The target is a YdcH family protein from Thioclava, or possibly one domain of it: MTEHLHTLSVEFPAYRVQLRELKAADPHAARLMEEYEAINEQVQRAMEGVQPIEALAEVDLRKKRAMLKDQIARALAQEVTAA

The starting design is a 94-residue minibinder: SSEEKELEEKLKDYLKRMEEENKEDLSVFMRQLKKAKSKKEKIKLYKDIPKAIVSFADSLVDGFIYYGVKLSDEEKKEIKKEAKKFLIKEVKKQ

Modelled complex:
Amino acid sequence: MTEHLHTLSVEFPAYRVQLRELKAADPHAARLMEEYEAINEQVQRAMEGVQPIEALAEVDLRKKRAMLKDQIARALAQEVTAA
Amino acid sequence: SSEEKELEEKLKDYLKRMEEENKEDLSVFMRQLKKAKSKKEKIKLYKDIPKAIVSFADSLVDGFIYYGVKLSDEEKKEIKKEAKKFLIKEVKKQ
């Protein structure tokens, strides 16, 4: 439910198969996706109050998540055009 | 040129995403203010909002540079100033 916000499959709904294939094929992209999911979990826990953190720290995590999403989007675009 | 049009499209998309991200990031402070139980906690949150606004304005300029926009020092200052004004207005709406 709300704990599913900002997952990679939600952020890239048309590209779920391509995300899986990219993760299996490209170690750099795999690291980005793993870091994204870990940071997203931290943001979700902070937002829900399970692990509260300082407001500036929460904002920093949200910005890192957005940056990782942009990098994953670039890697995904290369995979789609290479097909 | 088509390269300039492509850059303009990327910058417009970037600005739209940054506007939405910054609004959501400011809402972190509003959520935590609602949960704050002491005056001390509320004062700390209020003191941190200006710091976050400065960081958001700096990130906007960094994004322009990332997309290859050449900015003079004066242009950087002006963009930061306008971004801070916008974000202060957004905080007041909350």

The site is mostly helical. On the target, M47, A55, L56 and V59 offer nonpolar surface among the charges of E54, E58, R62 and K63, with D70 and R74 farther along. The binder faces this stretch with its first two helices. All structures here are models, and every statement about binding rests on a computed assessment of the interface, with nothing measured. Each variant is compared with the template, the best design up to that point.

The first variant is R31→K + S59→R. Binder R31 lies against target M47 and forms a salt bridge with target E58, while S59 only grazes target K63. The pair is far less likely to bind, by the model, and has no reliable pose. Lysine may fit the acid less well, and the new arginine may repel target K63, but the effects cannot be separated here.

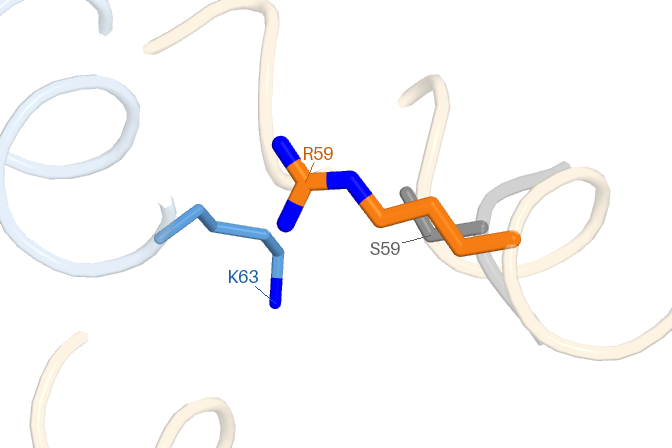
S59→R beside target K63, overlaid on the template's pose, with the old side chain gray, the new one orange and target residues blue. In every panel, a dashed line is a polar contact in that particular model; the description keeps to bonds found in a majority of the models.

In E21→T + Y66→R, the outgoing glutamate brushes target A66 and the tyrosine hydrogen-bonds to target R74. This variant underperforms in silico, and its placement is uncertain. Setting one arginine against another is a plausible cost, though T21 may contribute.

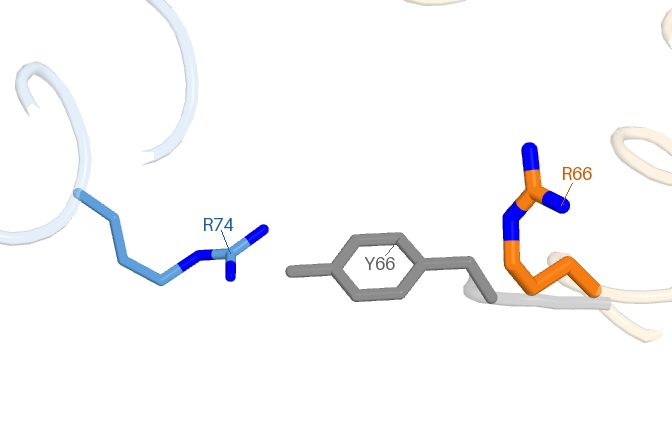
Y66→R with target R74.

F29→M + R31→V changes the ring resting on target A55 and V59, along with the arginine that reaches target M47 and E58. The replacements are predicted to destabilize the complex. No dependable pose emerges, but valine cannot form a salt bridge, and flexible methionine may cover the nonpolar patch less well.

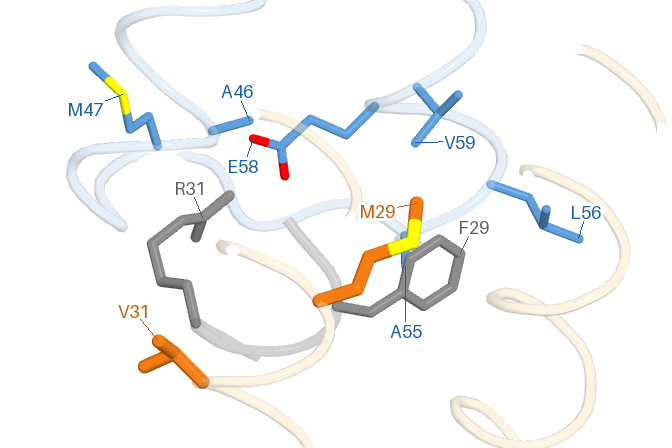
F29→M + R31→V overlaid on the template's pose, near target M47, A55, E58 and V59.

Next is V28→A + R31→Y + Q32→D + D48→E. Binder V28 sits against target A55, E58 and V59, and R31 pairs with target E58. Q32 touches target A55 and hydrogen-bonds to target E58 and the I53 backbone, while D48 leans on target L56. By the model, binding becomes much less likely, with no settled pose. Removing a positive charge and adding a negative one near target E58 could explain this, although no single replacement can be blamed.

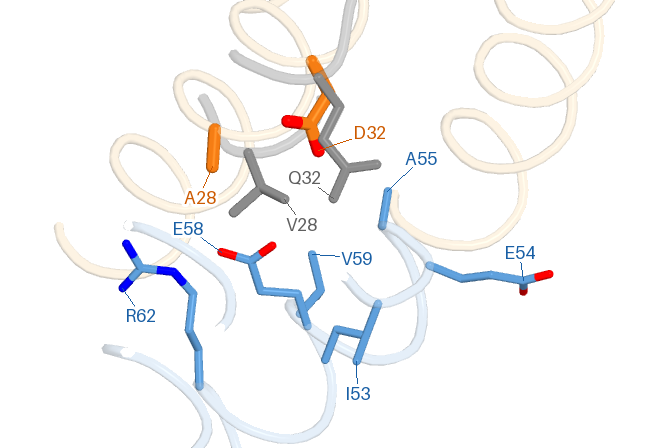
V28→A and Q32→D overlaid on the template's pose, with target I53, A55, E58 and V59.

Y66→F removes just the hydroxyl from the tyrosine that hydrogen-bonds to target R74. It outperforms the starting design in silico and becomes the template. The ring now nestles against target M67, D70, Q71 and R74, and its backbone hydrogen-bonds to that arginine. Elsewhere, binder E21 pairs with target R62, and binder S55 bonds to target D60. Without a hydroxyl to satisfy, the ring may settle more easily against the helix.

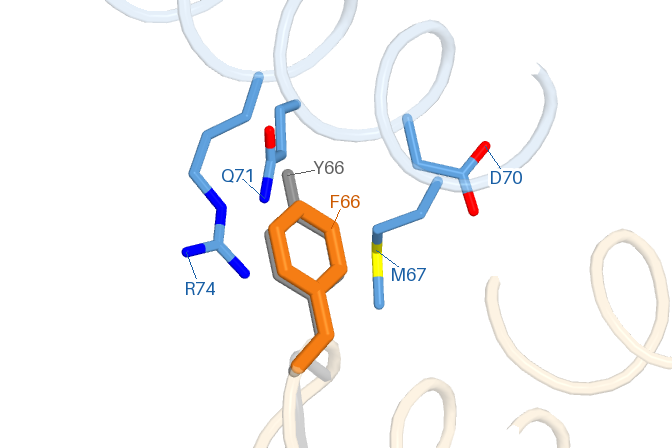
Y66→F among target M67, D70, Q71 and R74, with the old binder overlaid on the new pose.

V28→Y + A52→H replaces the valine on target A55, E58 and V59 and an alanine in slight contact with target L56, V59 and K63. The predicted result is a strongly destabilized complex with no trustworthy pose. Both positions face the area around target V59, where there is probably little room for added rings.

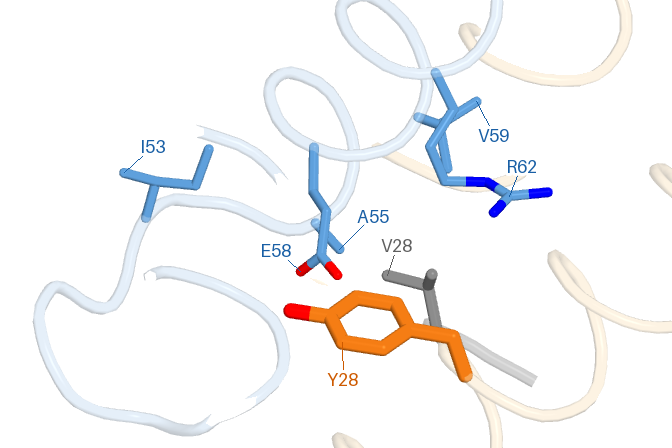
V28→Y overlaid on the template's pose, near target A55, E58, V59 and R62.

With R17→I + K51→R, the contacts in question are a salt bridge from R17 to target D70 and the packing of K51 against target L56. The variant underperforms badly in silico and cannot be placed with confidence. Isoleucine has no charge to offer the aspartate, which is the simplest explanation, but the bulkier tip of R51 may also matter.

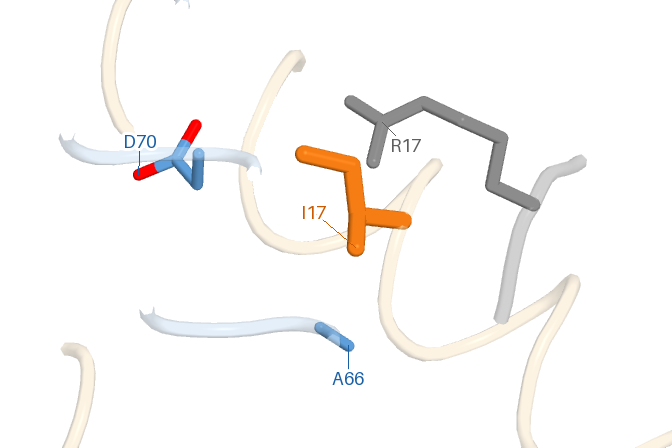
R17→I with target A66 and D70.

L33→Y + V69→A alters a first-helix residue and a loop residue, neither in steady contact with the target. This variant is more likely to bind, by the model, and both replacements enter the template. The new side chains also stay off the target. Binder D25 and V28 now pack against target R62 and binder N22 bonds to target K63, while binder E21 and E24 lose their salt bridges to target R62. The effect seems indirect, and the contacts do not reveal its cause.

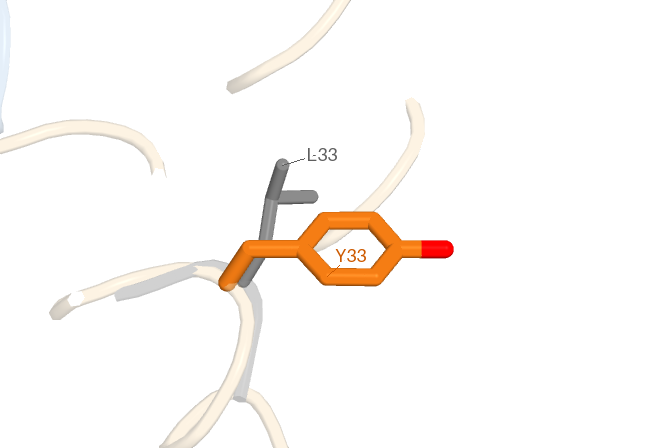
L33→Y, with no target residue close enough to be drawn.

Y67→Q replaces a tyrosine that both lies against target D70 and hydrogen-bonds to it. It is predicted to destabilize the complex. Glutamine scarcely reaches the aspartate, which suggests that being polar is not enough and that the ring supplies needed reach and surface.

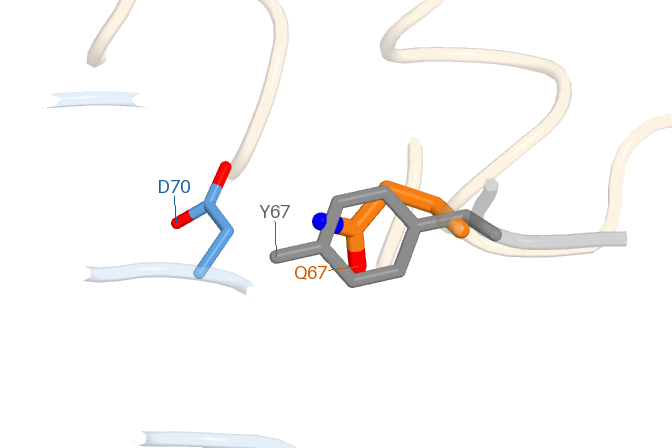
Y67→Q with target D70.

R31→K, now on its own, changes the residue salt-bridged to target E58. Although the charge is preserved, binding is far less likely, by the model. Lysine hydrogen-bonds to the backbone of target M47 and leaves the acid, and binder Q32 loses its bond to target E58 too. Binder E21 and E24 regain target R62, while D25 and V28 stop packing on it. Arginine's longer reach and broad guanidinium group appear to hold this polar network together.

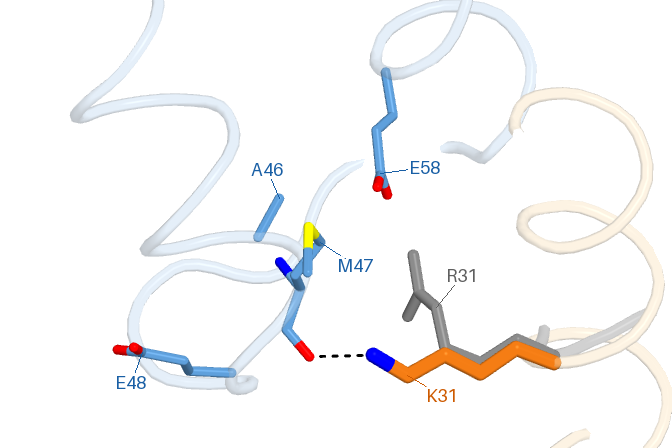
R31→K near target A46, M47, E48 and E58.

R31→K + F66→Y combines that replacement with a change to the ring on target M67, D70, Q71 and R74. It underperforms by a wide margin in silico, without a credible pose. Since K31 alone does comparable harm, the tyrosine need not be responsible.

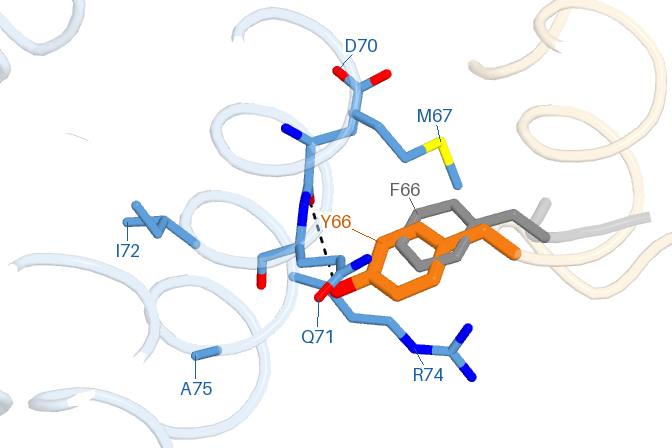
F66→Y with target M67, D70, Q71 and R74.

F66→Y + K84→I changes the same ring, together with a third-helix lysine that has no steady target contact. Predicted binding is essentially unchanged, and the template stays. Tyrosine retains only its packing on target R74. Phenylalanine's earlier advantage may therefore depend on the surrounding sequence, or I84 may offset a loss.

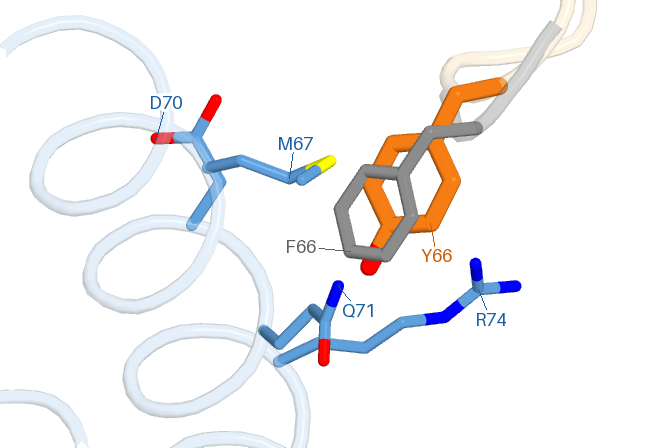
F66→Y beside target M67, D70, Q71 and R74.

In E24→W + D25→Y, the glutamate only skims target R62, whereas the aspartate packs on it and forms salt bridges with target R62 and K63. The model predicts a severe destabilization and finds no firm pose. Large neutral rings probably suit this basic patch poorly, adding bulk while removing complementary charge.

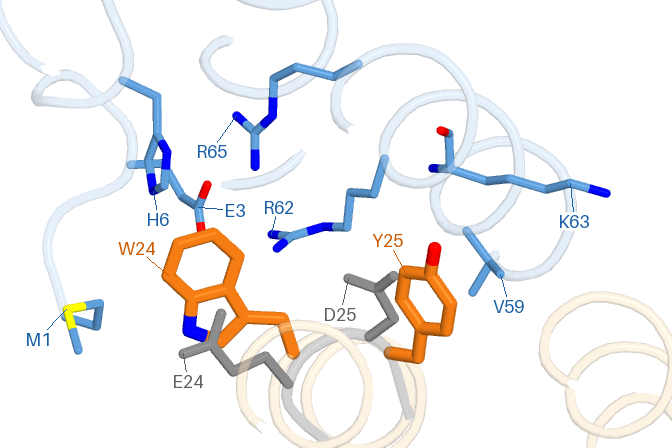
E24→W + D25→Y near target H6, V59, R62 and K63.

Of the positions in E19→Q + M30→P + F56→L + E78→K, only F56 steadily touches the target, at V59 and K63. The set outperforms the template in silico and is carried forward whole. Leucine keeps the same partners, and the other new residues remain off the interface. Binder E24 gains a hydrogen bond to target H6, but N22 and D25 lose their polar links to target K63, and V28 leaves target V59. Like charges also approach, binder R17 to target K69 and binder E21 to target E11. These mixed changes do not explain the gain, and proline, normally disruptive in a helix, earns no individual credit.

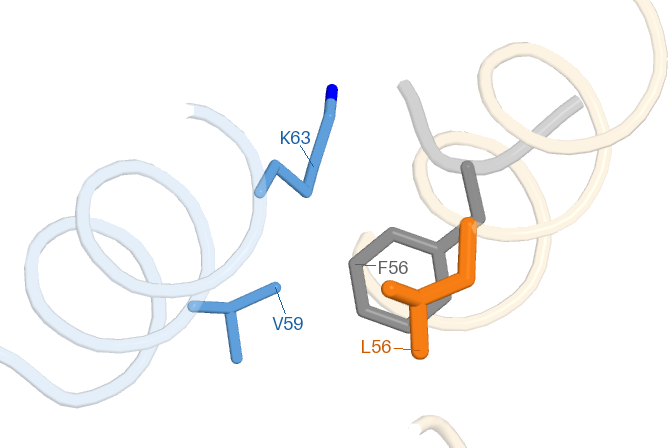
F56→L with target V59 and K63.

E21→L + R31→V replaces the glutamate near target E11 and the arginine that touches target M47, pairs with target E58 and sits close to target R62. It is much less likely to bind, by the model. L21 makes only glancing contact with target A66, V31 has no steady partner, and binder E24 and A52 lose target H6 and V59, respectively. Any relief from like charges is probably outweighed by losing the arginine, in keeping with R31→K.

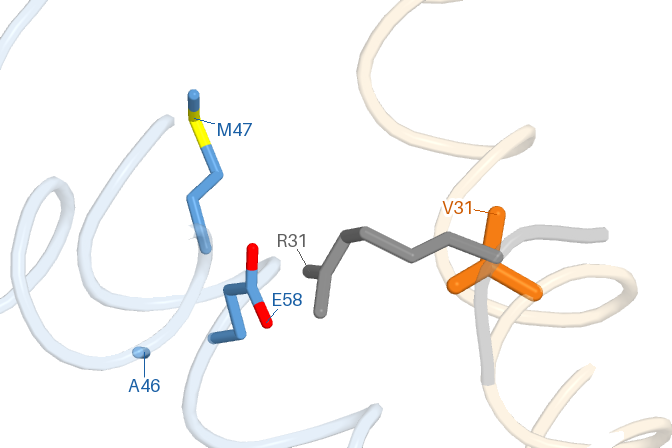
R31→V with target A46, M47 and E58.

Y67→Q returns on the updated template, where the tyrosine still packs and hydrogen-bonds at target D70. It underperforms in silico. Glutamine makes no lasting contact, and binder R17 also loses its salt bridge to target D70, while binder S55 and S59 pick up contacts with target K63. The tyrosine may help position this whole end of the interface.

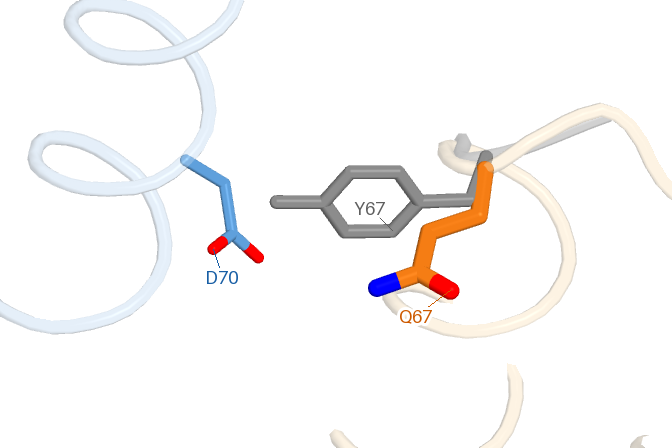
Y67→Q beside target D70.

The best design overall carries E19→Q + M30→P + L33→Y + F56→L + Y66→F + V69→A + E78→K. It has a confidently modelled interface and is predicted to be far more likely to bind than the starting design.

Its sequence is: SSEEKELEEKLKDYLKRMQEENKEDLSVFPRQYKKAKSKKEKIKLYKDIPKAIVSLADSLVDGFIFYGAKLSDEEKKKIKKEAKKFLIKEVKKQ

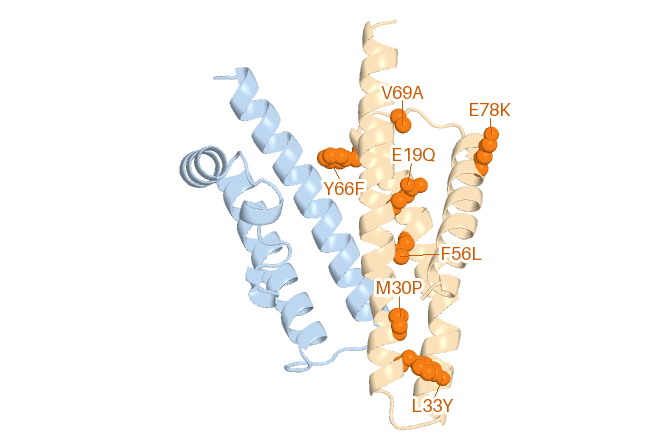
The final complex, with the target pale blue, the binder pale orange and side chains that differ from the start as orange spheres.

The predictions most clearly favor arginine at binder position 31, spanning target M47 and E58, and tyrosine at 67, against target D70. Lysine at the former and glutamine at the latter each lower predicted binding on their own. At binder position 66 they favor an aromatic ring beside target R74, with phenylalanine preferred in the one direct comparison.

The remaining preferences come from combined replacements and are less certain. Binder R17 supplies a positive charge for target D70, E24 and D25 supply acids for target R62, and Q32 provides a neutral hydrogen-bond donor for the target I53 backbone. Around target A55 and V59, the models favor compact side chains at binder positions 28 and 52, with larger hydrophobic ones at 29 and 56. They argue against crowding positions 28 and 52, exchanging the acids at 24 and 25 for rings, and placing like charges opposite target E58, K63 or R74.